Minibinder variants against antirepressor protein C-terminal domain-containing protein

The target was antirepressor protein C-terminal domain-containing protein from Hyphomicrobiales, possibly a single domain of it.

Target sequence: MGGETAIEQEARLIILRELHAQSNRSMTSSAVRNFLLNDFLINRSRGWVEDQFEFLAERKAVRITAAGSVKIATITPRGLEHLALQTFISGVDSPSEPVL

Starting binder, the first parent: GAEEAFEFIKPIMMELAEEVAKKTDDLDILQILVFDRVYKEYKDALKKQGFTDEEIFGIFDKAFIPAVMRFDRLVAERKKAESGQ

In silico complex, binder last:
């Protein structure tokens, strides 16, 4: 499970980065799944992605809403502070340089 | 720009979601047959129009939201009819 833990921590960072890149700071779990697969070759289910959303929400890095039965994550100020290296969120990889 | 692209993509996703709803209630299958398929078919065309990767994901995701809502409604209607109420 060490390899899966590392993949989860990497995916959580990737999720925060891409949420920040969106003009509305939000993505559905479906869009995130597609992004992780095509851009990072992280091939996991939409449900696995929603588990990552829940992990991040528990740590206040994202806020979760819904599009019907599909979850939407929106990055919070704390998630942005993690990307900027202004705070540390355990279980989420840190970027190598501040993301502004 | 982005609004014209959205108005082009949305009905395509809606039609696909309606077809998938006839066959399954699985959101992962919906993702593959609607979101992933439309992304594969139209991503390059939007890139040629000058959209960034981030803009393209935003356009597709915006269009996918009403498609999911349509799918969920149609699946619920089908299951209600199948159960006899």
């Amino acid at each position: 499970m060490g390899g899966e833990t590392a993949i989860e921590q990497e995916a959580r960072l990737i999720i925060l980065r891409e949420l920040h890149a969106q003009s509305n700071r939000s993505m559905t779990s479906s869009a995130v799944r597609n992004f992780l697969l095509n851009d990072f070759l992280i091939n996991r289910s939409r449900g696995w992605v929603e588990d990552q959303f829940e992990f991040l929400a528990e740590r206040k890095a994202v806020r979760i809403t819904a599009a019907g039965s599909v979850k939407i994550a929106t990055i919070t100020p704390r998630g942005l502070e993690h990307l900027a290296l202004q705070t540390f969120i355990s279980g989420v990889d840190s970027p190598s340089e501040p993301v502004l | 720009g982005a609004e014209e692209a959205f108005e082009f993509i949305k009905p395509i996703m809606m039609e696909l979601a309606e077809e998938v709803a006839k066959k399954t209630d699985d959101l992962d299958i919906l993702q593959i047959l609607v979101f992933d398929r439309v992304y594969k078919e139209y991503k390059d065309a939007l890139k040629k129009q000058g959209f960034t990767d981030e803009e393209i994901f935003g356009i597709f995701d915006k269009a996918f939201i009403p498609a999911v809502m349509r799918f969920d409604r149609l699946v619920a209607e089908r299951k209600k009819a199948e159960s006899g109420q």

All structures and outcomes below were predicted computationally, and none was tested by experiment.

Step 1 combined F64W and D72G in binder helix 3. This variant was predicted to bind far worse, and the parent stayed. F64 had rested against target S30 and D72 had hydrogen-bonded to target S69, but the variant could not be placed reliably. Neither edit could be blamed individually from this step.

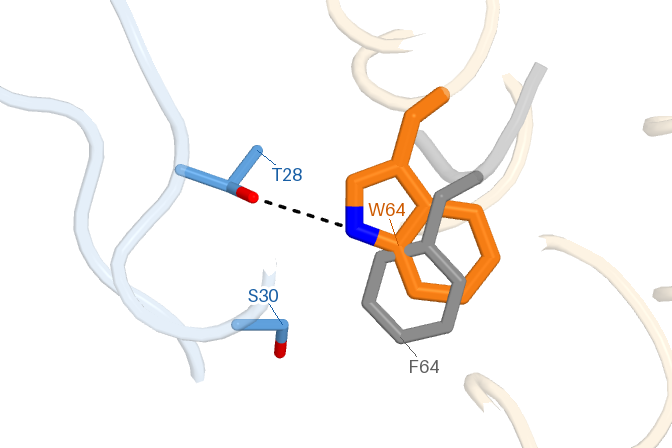
F64W near target T28 and S30, with the old side chain gray, the new one orange and target residues blue. Throughout, dashed lines are the polar contacts of just the one model drawn; the text counts only contacts that most of the models share.

Step 2, E54V in helix 3, was strongly unfavorable for predicted binding and was dropped. E54 had made a backbone hydrogen bond to target Q22 while sitting near the like-charged target E18. Valine removed that charge, yet no dependable complex emerged, a result the contacts did not explain.

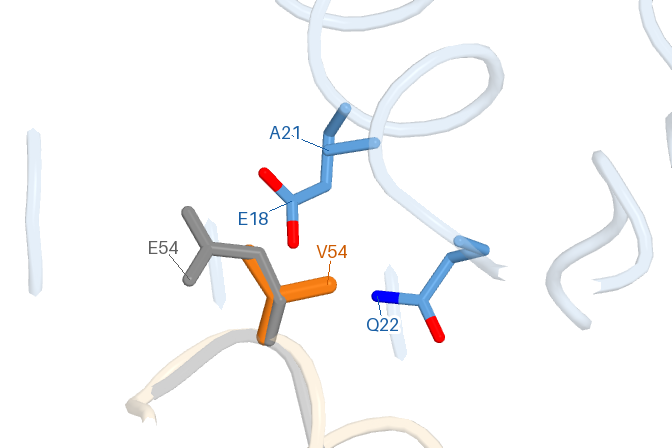
E54V, overlaid on the parent's pose, near target E18, A21 and Q22.

Step 3 made D72Q. Modeling suggested a large loss of affinity, so the parent remained. The aspartate had hydrogen-bonded to both backbone and side chain of S69 in a target loop. With glutamine the binding arrangement was uncertain, suggesting that aspartate's shorter reach or its charge mattered.

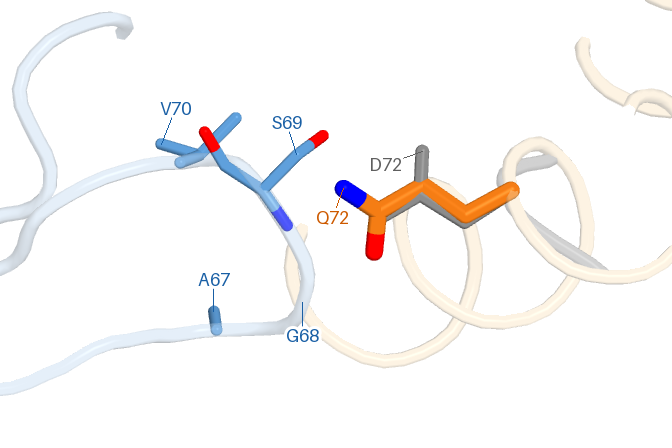
D72Q, overlaid on the parent's pose, near target A67, G68, S69 and V70.

Step 4 paired Y39T in helix 2 with F57N in helix 3. The effect was to reduce predicted binding sharply, and neither was kept. Both rings had lain against target N34, with F57 also meeting target F35. Small polar replacements probably stripped away that packing, and the variant found no convincing fit.

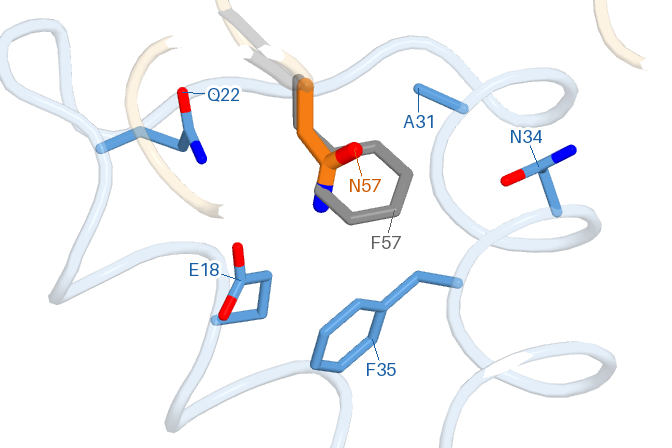
F57N, overlaid on the parent's pose, near target A31, N34 and F35.

Step 5 made D61L in helix 3. Computed binding strength was far below the parent's, and D61 stayed. The aspartate had touched target T28 and A31 and hydrogen-bonded to the backbone and hydroxyl of T28, a strand residue. Leucine's side chain could supply neither bond, which may explain why the binder had no well-defined placement.

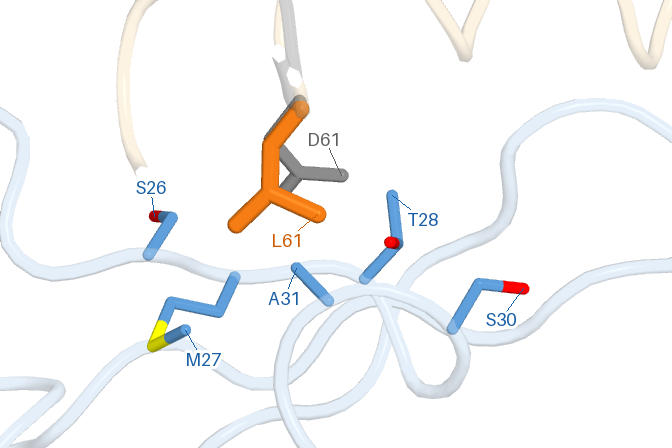
D61L, overlaid on the parent's pose, near target M27, T28 and A31.

Step 6 made D28R in helix 2. The variant was expected to bind much worse and was set aside. D28 had formed a salt bridge with target R46, whereas the arginine variant gave no trustworthy complex. Repulsion between the positive side chains was a likely cause.

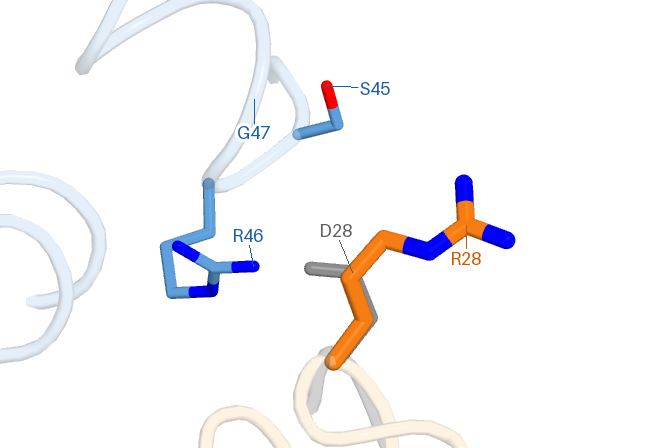
D28R, overlaid on the parent's pose, near target S45, R46 and G47.

Step 7 combined D53N and E54L in helix 3. The pair was strongly favorable for predicted binding, and the variant became the parent. D53 had faced the like charge of target D39, and N53 hydrogen-bonded to it instead. L54 removed the acid near target E18, kept the backbone bond to target Q22 and nestled against target A21 and Q22. Binder Y39 also reached target N38. Relieving repulsion along this acidic patch plausibly drove the gain, though this step did not separate the edits.

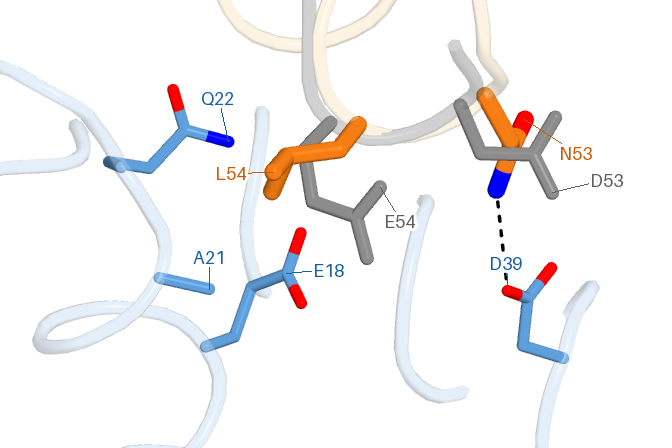
E54L and D53N near target E18, A21, Q22 and D39.

Step 8 made L54V. Modeling suggested that the binder gained affinity, and the edit was carried forward. Valine kept leucine's contacts with target A21 and Q22, so these did not explain the gain. The new parent differed from the step 2 variant only by D53N, which implied that the asparagine was what let a V54 design do well.

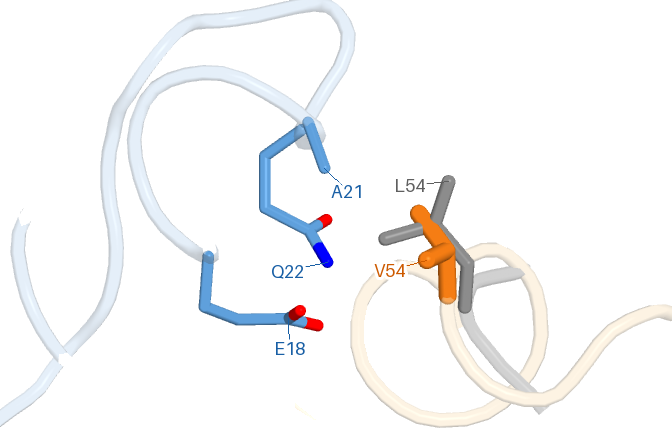
L54V near target E18, A21 and Q22.

Step 9 made L27D in helix 2. It reduced predicted binding relative to the parent and was not kept. Leucine had spanned target R46, S69 and V70. Aspartate met only R46, forming a salt bridge while binder D28 lost its own. Trading one bridge for another apparently did not repay the lost loop packing, despite some new contacts elsewhere.

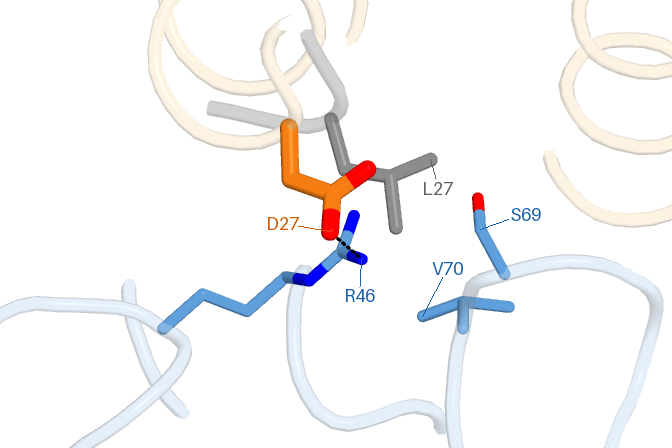
L27D near target R46, S69 and V70.

Step 10 made F35I in binder helix 2. Modeled binding strength fell far below the parent's, so phenylalanine stayed. Its ring had covered target A31 and N34, while isoleucine reached only N34. Binder L27 also lost target R46 and S69, and binder Q31 lost a hydrogen bond to target S30, suggesting that the ring helped seat the whole helix.

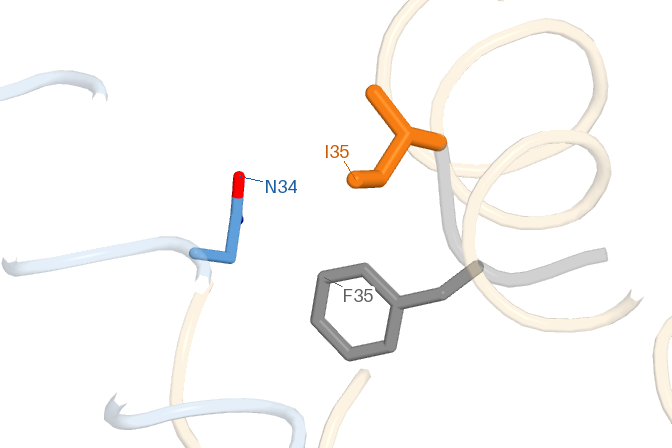
F35I near target N34, with the parent overlaid on the variant's pose.

Step 11 made Q31D in helix 2. This variant was predicted to bind better and became the parent. Glutamine had touched target S30 and R33, hydrogen-bonding to the serine's backbone and side chain. Aspartate gave up the backbone bond but added salt bridges to target R33 and R46. Matching this basic patch seemingly outweighed that loss and the loosening of binder M69 from target A67.

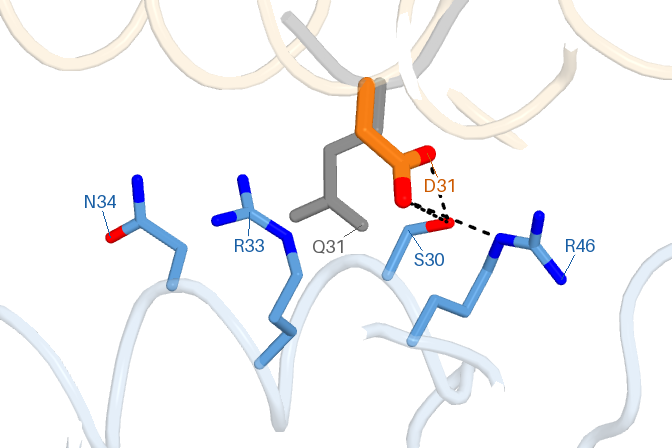
Q31D near target S30, R33, N34 and R46.

Step 12, L27F, was highly unfavorable for computed binding and was discarded. Phenylalanine met target R46, S69 and V70 just as leucine had. However, binder D36 lost its salt bridge to target R33, and binder D31 and F35 lost packing against target S30 and A31, respectively. The bulkier ring may have nudged helix 2 out of position.

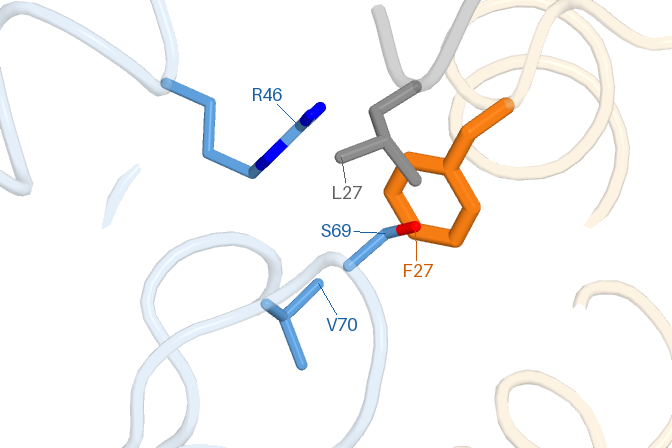
L27F near target R46, S69 and V70.

Step 13 made D28Q. Modeling suggested that the binder retained about the same affinity, and the parent was unchanged. The salt bridge to target R46 gave way to a glancing contact, while binder L27 lost target V70 and binder M69 regained target A67. The bridge was perhaps dispensable because binder D31 now also paired with R46.

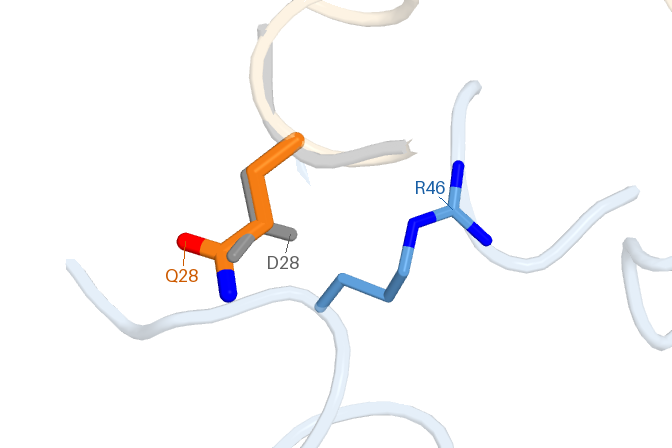
D28Q near target R46.

Step 14 made I29E in helix 2. Its effect was to cut predicted binding severely, and I29 stayed. Neither residue touched the target consistently, yet binder L27 lost target S69 and binder Y39 lost target N34 and N38. The cause was probably indirect, perhaps a charge disturbing the binder's own hydrophobic packing.

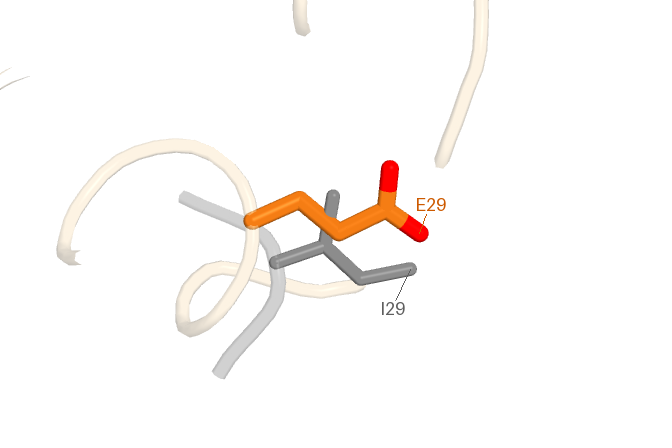
I29E, with no target residue close enough to draw.

Step 15 paired D36A in helix 2 with F57L in helix 3. Predicted binding strength was lower than the parent's, and both were dropped. Alanine lost the aspartate's salt bridge to target R33 and hydrogen bond to target N34. Leucine kept target F35 but exchanged N34 for target M27 and A31. Binder Y39's packing and N53's hydrogen bond also disappeared. Either edit could have weakened the hold on this target helix.

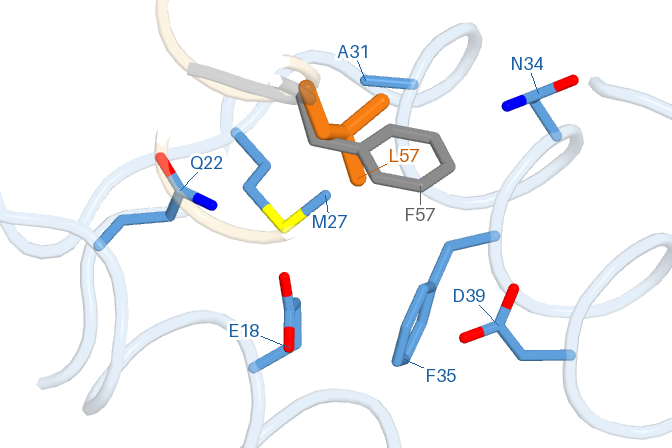
F57L near target M27, A31, N34 and F35.

Step 16 made D61V. The variant was computed to bind far worse and was rejected. Where aspartate had hydrogen-bonded to target T28, valine left the binder without a credible docking position. Like leucine earlier, it offered no polar group, reinforcing the inference that those bonds mattered.

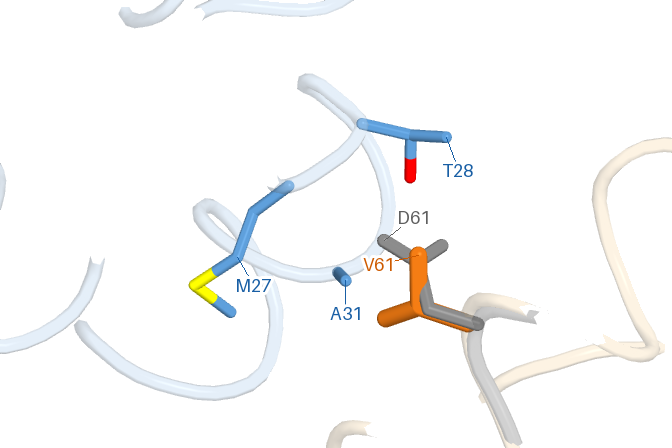
D61V, overlaid on the parent's pose, near target M27, T28 and A31.

Step 17 combined T52N in a binder loop with M69K in helix 3. The pair was very unfavorable for predicted binding, and the parent stood. Position 52 made no lasting target contact either way, and lysine leaned on target A67, which methionine had only grazed. Binder Y39 lost target N34 and N38, and binder N53 lost its bond to target D39. The binder may have shifted, but neither edit was isolated.

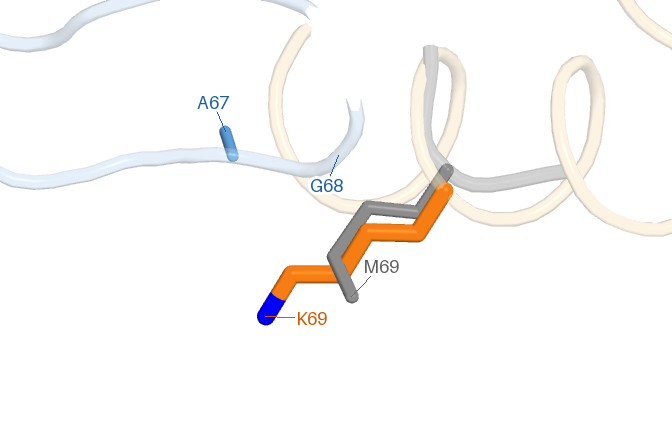
M69K near target A67 and G68.

The best design overall carried Q31D, D53N and E54V. It had a confidently modeled interface and was predicted to bind far better than the start.

Final sequence: GAEEAFEFIKPIMMELAEEVAKKTDDLDILDILVFDRVYKEYKDALKKQGFTNVEIFGIFDKAFIPAVMRFDRLVAERKKAESGQ

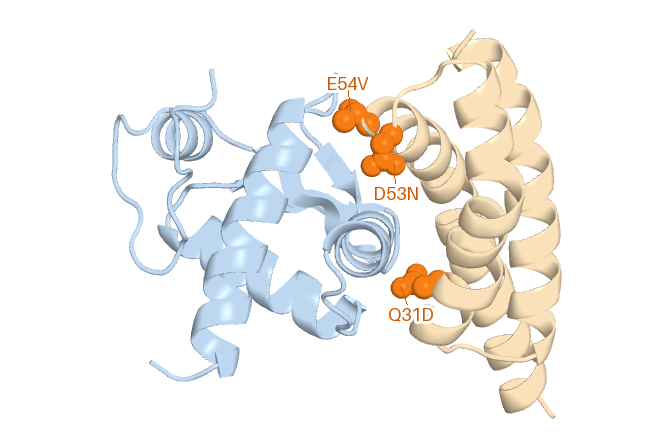
The final complex, with the target pale blue, the binder pale orange and side chains differing from the start as orange spheres.

The predictions favored a binder that respected the target's charged patches. Target R33 and R46 suited aspartate at binder 31 and probably 36, while position 28 accepted aspartate or, alongside D31, glutamine. Near target D39 and E18, the preference was for neutral N53 together with a hydrophobic residue at 54, valine ahead of leucine. Binder D61 and D72 appeared to anchor helix 3 through hydrogen bonds to target T28 and S69. For packing, the models favored leucine at binder 27 and phenylalanine at 35, and probably aromatics at 39 and 57, though those were changed only in paired edits. They argued against arginine at 28, acids at 27, 29 or 53, a bulky ring at 27, aliphatic residues at 61 and glutamine at 72.